# A nanobody against an anti-sigma factor antagonist from Rhodospirillales

Target sequence: MEKRGIQYRLADDGDHLTVALEGRLDFAAERQFQELLADLVVSRKRRVTFDLSGLSHIDSVGLGLLYIAREDLGKVNIALALLRPRETVLRMLELTETTKIFAITR

Starting nanobody, numbered sequentially along the chain: QVQLQESGGGLVQPGGSLRLSCAASGSVSSLKATGWYRQPPGKQREWVATISKSGILFYADSVKGRFAISRDNAKNTVYLQMNDLKPEDTAVYYCNAEYGDGESWGQGTQVTVSS

Computed backbone of the complex, before any changes:
Amino acid sequence: MEKRGIQYRLADDGDHLTVALEGRLDFAAERQFQELLADLVVSRKRRVTFDLSGLSHIDSVGLGLLYIAREDLGKVNIALALLRPRETVLRMLELTETTKIFAITR
Amino acid sequence: QVQLQESGGGLVQPGGSLRLSCAASGSVSSLKATGWYRQPPGKQREWVATISKSGILFYADSVKGRFAISRDNAKNTVYLQMNDLKPEDTAVYYCNAEYGDGESWGQGTQVTVSS
Repeated sequence: MEKRGIQYRLADDGDHLTVALEGRLDFAAERQFQELLADLVVSRKRRVTFDLSGLSHIDSVGLGLLYIAREDLGKVNIALALLRPRETVLRMLELTETTKIFAITR
Repeated sequence: QVQLQESGGGLVQPGGSLRLSCAASGSVSSLKATGWYRQPPGKQREWVATISKSGILFYADSVKGRFAISRDNAKNTVYLQMNDLKPEDTAVYYCNAEYGDGESWGQGTQVTVSS
């Protein structure tokens, strides 16, 4: 079966975890993203960063997944930040004013 | 309810190795994560390592590279392989199981690293 949705890699750096997301963050990614989120909430990390530099697409479902992640991680005192959104993904975050809600590093 | 029993502790010289076991029983299907904590003498309990339901491994900085957590699902047992042990690893080691609306702890197993 052809892979759909997102792929990810984890980089564990002490109390900080970086998750590199690749592909598309849309409805097809929902199951994989929710499984990732379940792992992150038990990680015992103080900070998680989603590296969006490999993300080619995000839509309204994907934005909702980011907000869910921020909420769920916040409940266990894990701060979530976004890193290096590119091109159309960056534009979507700006147009929806998501840059006002998340800590984003370019 | 999940009940946890640790084993495998003991006295070892610096640089040595031990393997701890944590056998889980009861309602194990609801587990979200299993992990290890330790309480050094006179100090608060601190996190050591976690294995998530999906099998992802997380470690505290102080043990990364020296300790390895693993799981045998057929036996409902989680292991902590501790290598290159140091005196500061001396502690009572506790197994922890996290599930839905709660958590369970084992009774603890003593690890002593002394020359």

All structures and binding outcomes described here are computational predictions, and none has been measured.

## The CDR loops and the target helix

The first candidate combines K32R in CDR1 with Y99L and D101G in CDR3, and is predicted to leave binding essentially unchanged. None of the original residues holds a steady contact with the target. Afterwards, binder R32 only grazes target A38, L99 and G101 remain unengaged, and binder I56 picks up packing against target L10. These changes bring no clear advantage, and the starting nanobody remains the working design.

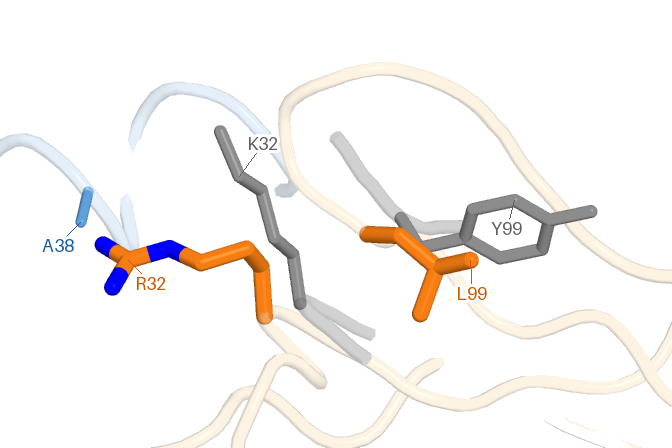
Binder swaps K32R and Y99L with target A38, showing old side chains in gray, new ones in orange and target residues in blue. The close-ups each come from a single predicted structure, whose polar contacts are dashed; the discussion ignores those that don't recur across predictions.

The next candidate carries K32R, S54H and E98R, which together raise predicted binding. In CDR2, S54 offers only a hydrogen bond to target D39. H54 keeps that bond, adds another to D39 through its own backbone, bonds to the backbone of target E35 and packs against both of these acidic helix residues. In CDR3, E98R trades a salt bridge with target R44 for packing on target V42. Binder R32 brushes V42, and I56 again reaches target L10. The histidine makes the richest new contacts, although this candidate alone cannot apportion credit. All three swaps enter the working design.

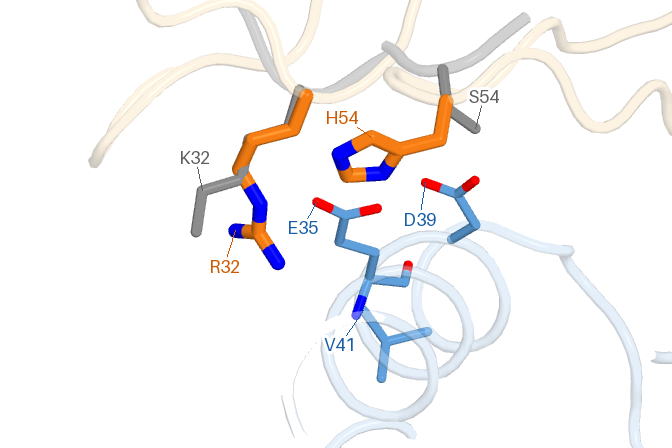
Binder swaps S54H and K32R with target E35, D39 and V41.

Applied to this binder, R98H is predicted to be detrimental to binding. R98 rests against target V42, whereas H98 makes only glancing contact. The long aliphatic stem of arginine can cover a hydrophobic side chain, and the shorter histidine probably lacks the reach. R98 is retained.

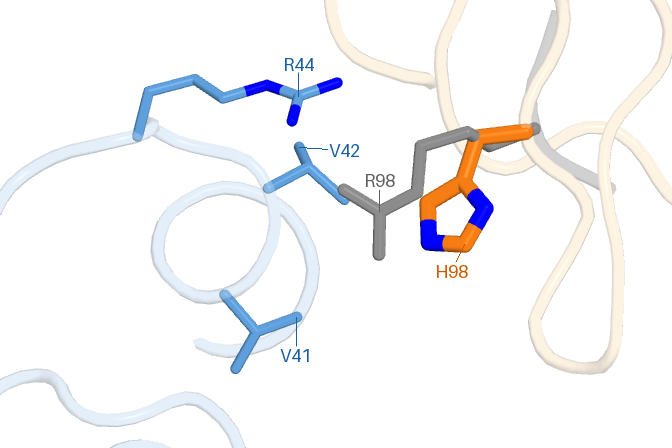
Binder swap R98H with target V41, V42 and R44.

## CDR2 and the surface around D39

I56V is predicted to weaken binding to the target. Binder I56 spans target Y8 and L10, on a strand, and D39, on the helix. Valine, one carbon smaller, keeps L10 and D39 but loses Y8. Its neighbours also adjust: binder H54 loses its hydrogen bond to the target E35 backbone and its own backbone bond to D39, while binder F58 gains packing on target L17 and K45, and the backbone of binder Y59 bonds to K45. The smaller side chain may let the loop settle differently, at the expense of its hold on the helix. I56 stays.

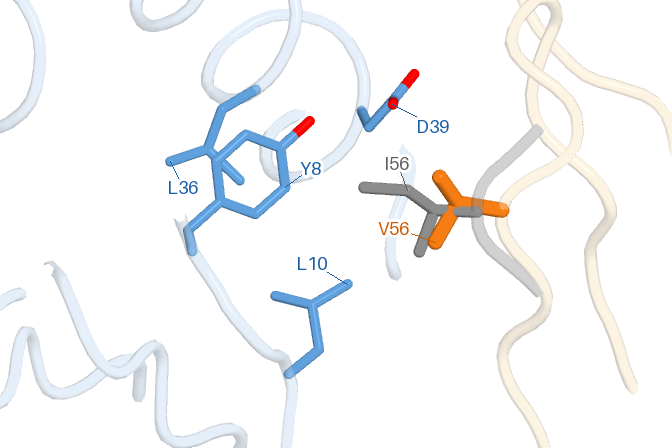
Binder swap I56V with target Y8, L10, L36 and D39.

Here S52R sharply lowers predicted binding. Binder S52 packs against target D39 and hydrogen-bonds to it, but with arginine the complex can no longer be modelled reliably. A positive charge might seem a natural partner for aspartate, yet the likely obstacle is space, since a serine this close to the target may leave no room for a long side chain. The swap is discarded.

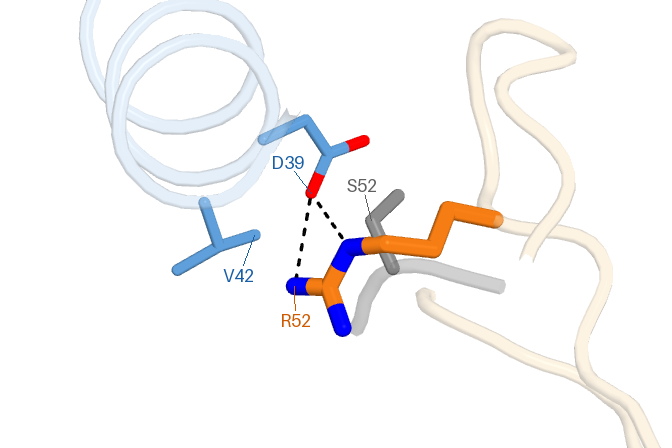
Binder swap S52R with target D39 and V42.

In the same working design, the reversion H54S is predicted to be detrimental to binding. Serine preserves one hydrogen bond to target D39 but gives up the backbone-mediated bonds and the packing on E35 and D39. Binder D61 also comes close to the like-charged target D15. This candidate isolates one of the three earlier swaps and supports a real contribution from histidine, whose ring can both pack and hydrogen-bond. H54 is kept.

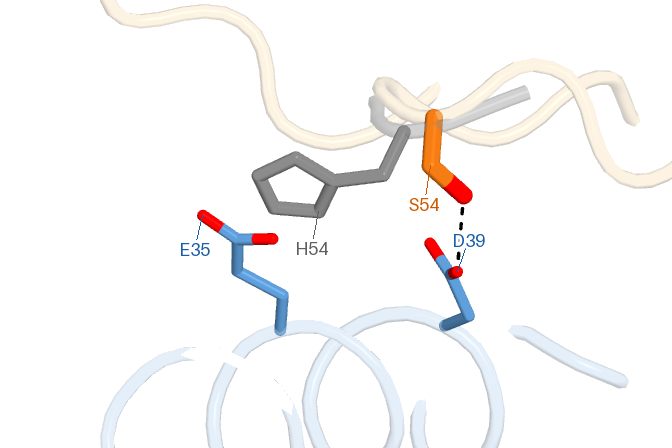
Binder swap H54S with target E35 and D39.

F58M is predicted to weaken binding severely. Binder F58 lies against target S43, in the loop just beyond the helix, and the methionine variant yields no dependable binding pose. Both side chains are hydrophobic, which suggests that the shape of the flat, rigid ring matters, although there are no new contacts with which to check this. F58 remains.

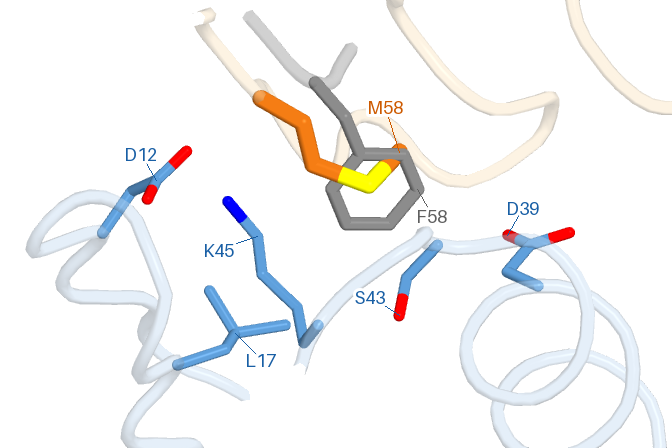
Binder swap F58M with target D12, L17, D39, S43 and K45.

## CDR1 and the CDR2 turn

Here V28I raises predicted binding. Neither valine nor isoleucine at this CDR1 position makes a steady contact with the target, so the contacts do not explain the gain. An indirect effect on the shape of the loop is possible but unproven. I28 joins the working design.

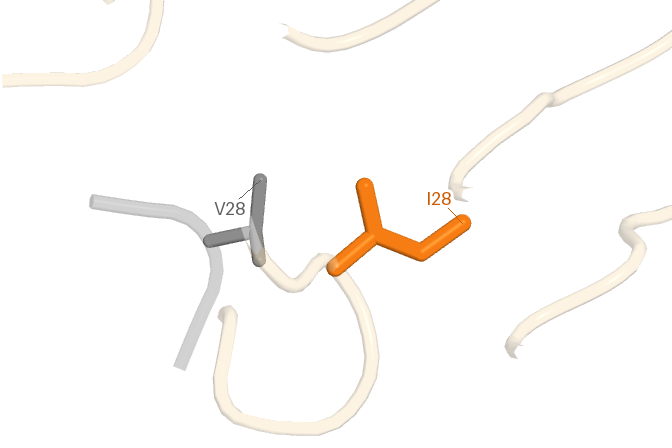
Binder swap V28I, with no target residue close enough to be drawn.

Applied to this binder, K53H is predicted to be strongly detrimental to binding. Lysine and histidine both make only marginal contact with target D39. However, the adjacent binder H54 loses its hydrogen bond to the target E35 backbone, while in the framework D61 gains packing on target G14 and K64 bonds to the backbone of target D12. A disturbed CDR2 turn, or the loss of positive charge near an acidic helix, could contribute, though the contacts account poorly for so large a drop. K53 is retained.

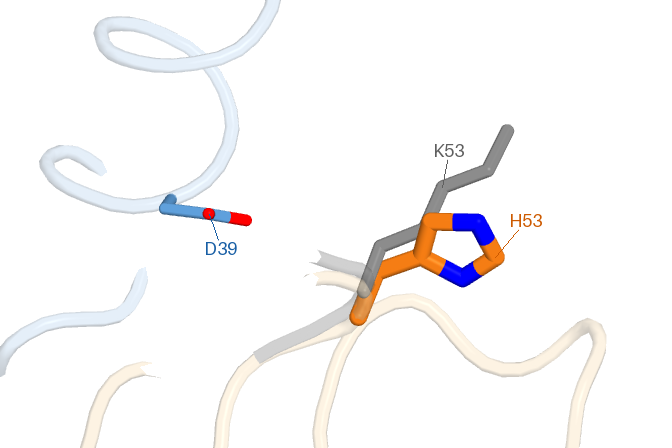
Binder swap K53H with target D39.

S52R, K53Y and H54K together are predicted to weaken binding greatly. They replace consecutive binder residues that face target D39, including the histidine that also holds E35, and no credible pose emerges. Because S52R has a similar effect alone, little can be concluded about Y53 or K54. None of the three is carried forward.

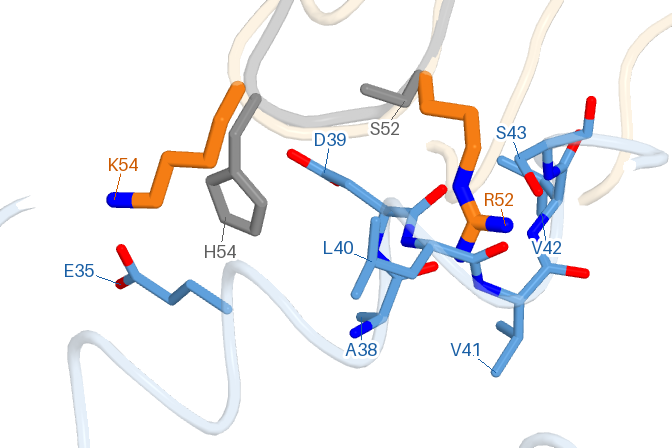
Binder swaps S52R and H54K, laid onto the earlier design's pose, with target residues including E35, A38, D39 and V42.

Here S52A raises predicted binding. Alanine gives up the serine's hydrogen bond to target D39 but still packs against it, and the backbones of binder K53, G55 and I56 all gain hydrogen bonds to that aspartate. Removing the hydroxyl plausibly lets D39 nestle into the turn, where main-chain NH groups can surround a carboxylate. A side-chain hydrogen bond can therefore be worth losing if it obstructs a better arrangement. A52 becomes part of the working design.

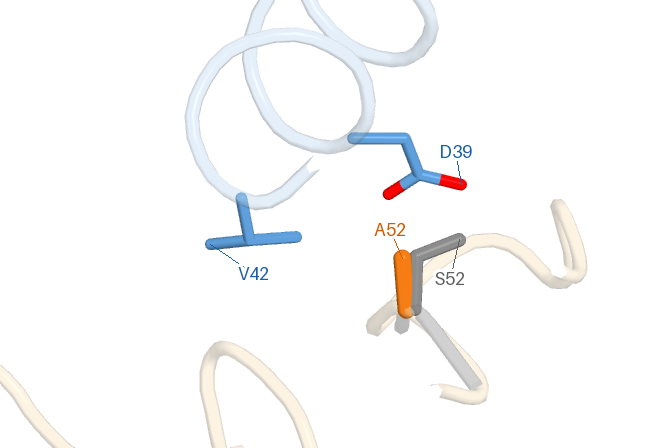
Binder swap S52A with target D39 and V42.

## The D39 site and its flanks

Applied to this binder, the combination of R32K, A33V and F58L is predicted to be highly detrimental to binding. Binder R32 skims target V41 and V42, and K32 skims only V42. V33 packs on V42 as A33 does. F58, which in the working design lies against both target D39 and S43, gives way to a leucine that contacts S43 and K45. Binder I56 loses target Y8 and gains L40, and binder K64 is relieved of a like-charge approach to K45. Losing the ring beside D39 is a plausible cause, given the F58M result, but the swaps cannot be separated. All are dropped.

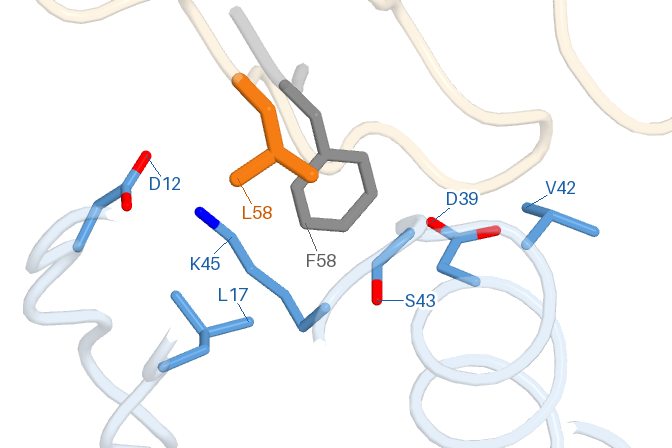
Binder swap F58L with target D12, L17, D39, V42, S43 and K45.

I56L is predicted to leave binding about the same. Leucine loses contact with target Y8, as valine does, but keeps the packing on L10 and D39 and the backbone hydrogen bond to D39. The Y8 contact thus appears dispensable. What leucine shares with isoleucine is its size, which may suffice to keep the loop seated. With no clear gain, the working design keeps I56.

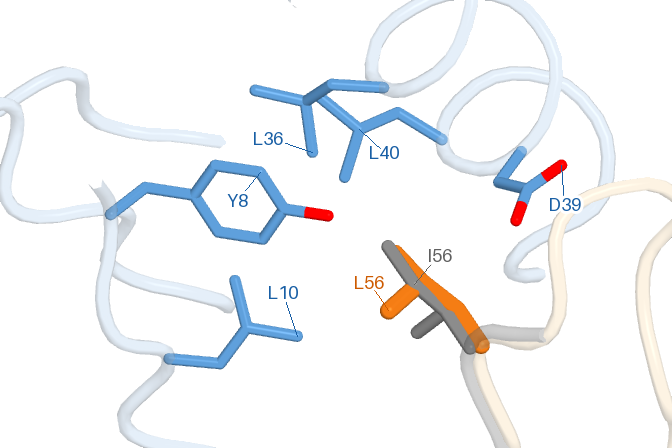
Binder swap I56L with target Y8, L10, L36, D39 and L40.

Here A52R lowers predicted binding steeply. The alanine fits closely against target D39, and with arginine the model again finds no reliable complex. Alanine, serine and arginine rank in order of increasing size, from most to least favorable, which supports the inference that this site is cramped. A52 stays.

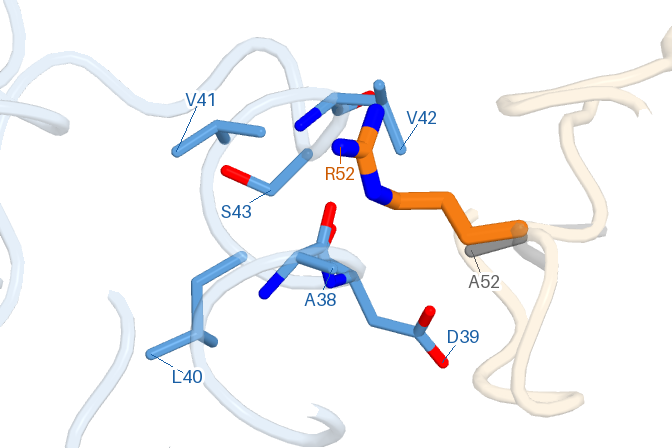
Binder swap A52R, laid onto the earlier design's pose, with target residues including A38, D39, V42 and S43.

Applied together, A33S, T50I and F58I are predicted to be very detrimental to binding. Binder S33 still packs on target V42. In CDR2, T50 lightly touches V42, whereas I50 packs on target R44. I58, like the leucine before it, contacts target S43 and K45 but not D39, and binder I56 loses target Y8. No single swap can be blamed, although the pattern again points toward the missing aromatic ring. The working design is unchanged.

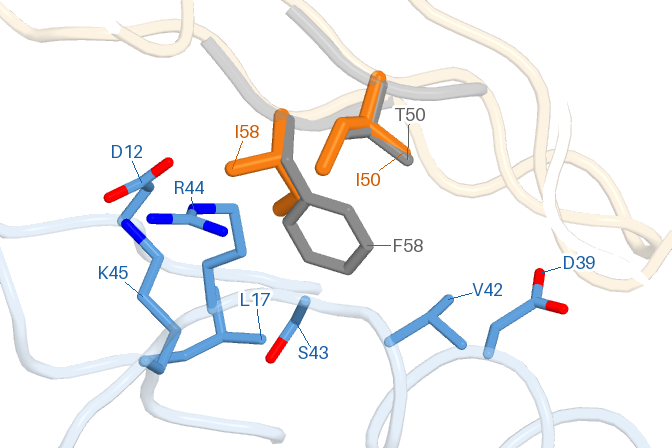
Binder swaps F58I and T50I with target residues including D39, V42, S43, R44 and K45.

A33M is predicted to weaken binding to the target. Both residues pack on target V42, so the contacts offer no direct explanation. Methionine adds bulk without finding a new partner and may crowd a spot that a methyl group already fills. A33 is kept.

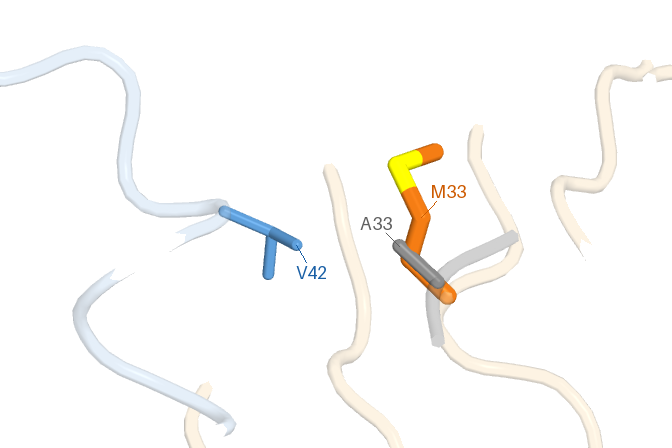
Binder swap A33M with target V42.

Here H54R lowers predicted binding drastically. The histidine's packing and hydrogen bonds with target E35 and D39 give way to a complex too uncertain to interpret. Arginine complements the charge of both residues, yet fares worse than serine does in the earlier reversion. The position therefore seems to depend on the fit of the compact ring more than on positive charge, and H54 is retained.

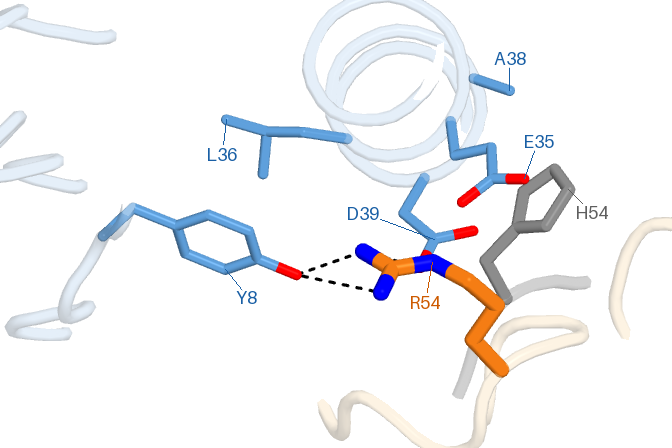
Binder swap H54R with target Y8, E35, L36, A38 and D39.

## The assembled interface

The best design overall carries V28I, K32R, S52A, S54H and E98R. It is predicted to bind far better than the starting nanobody, and its interface is modelled with confidence.

Final sequence: QVQLQESGGGLVQPGGSLRLSCAASGSISSLRATGWYRQPPGKQREWVATIAKHGILFYADSVKGRFAISRDNAKNTVYLQMNDLKPEDTAVYYCNARYGDGESWGQGTQVTVSS

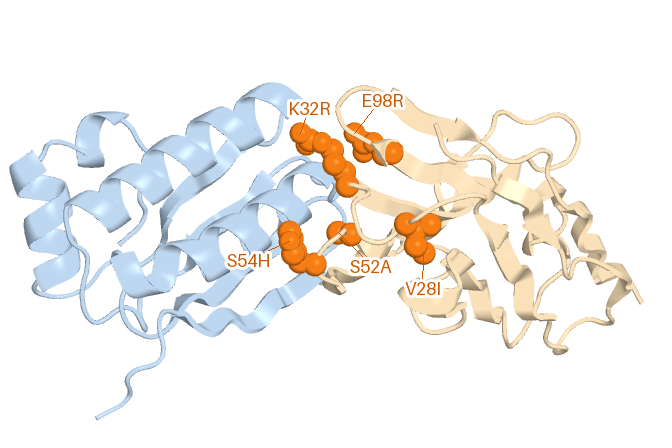
The whole final complex, with the target in pale blue, the binder in pale orange and side chains that differ from the start as orange spheres.

## What the target wants from a binder

The predictions favor a binder whose CDR2 wraps around target D39, with backbone hydrogen bonds from positions 53 to 56. They favor a very small side chain at 52, lysine over histidine at 53, and histidine at 54 to bridge target D39 and E35. Position 56 needs a hydrophobic residue the size of isoleucine or leucine against target L10 and D39, and position 58 is best served by phenylalanine against D39 and S43.

Around this core, target V42 is best covered by a small A33 and a long R98. Framework Y37 and W47 engage target R44, and K64 forms a salt bridge with target D12, though none of these framework residues is varied here. Isoleucine is preferred to valine at 28 for reasons the contacts do not reveal.

The predictions argue against arginine at 52 or 54, however inviting the acidic helix looks, and against enlarging 33 to methionine, shortening 56 to valine or 98 to histidine, and replacing the ring at 58 with an aliphatic chain. Near D39, close fit appears to count for more than added charge.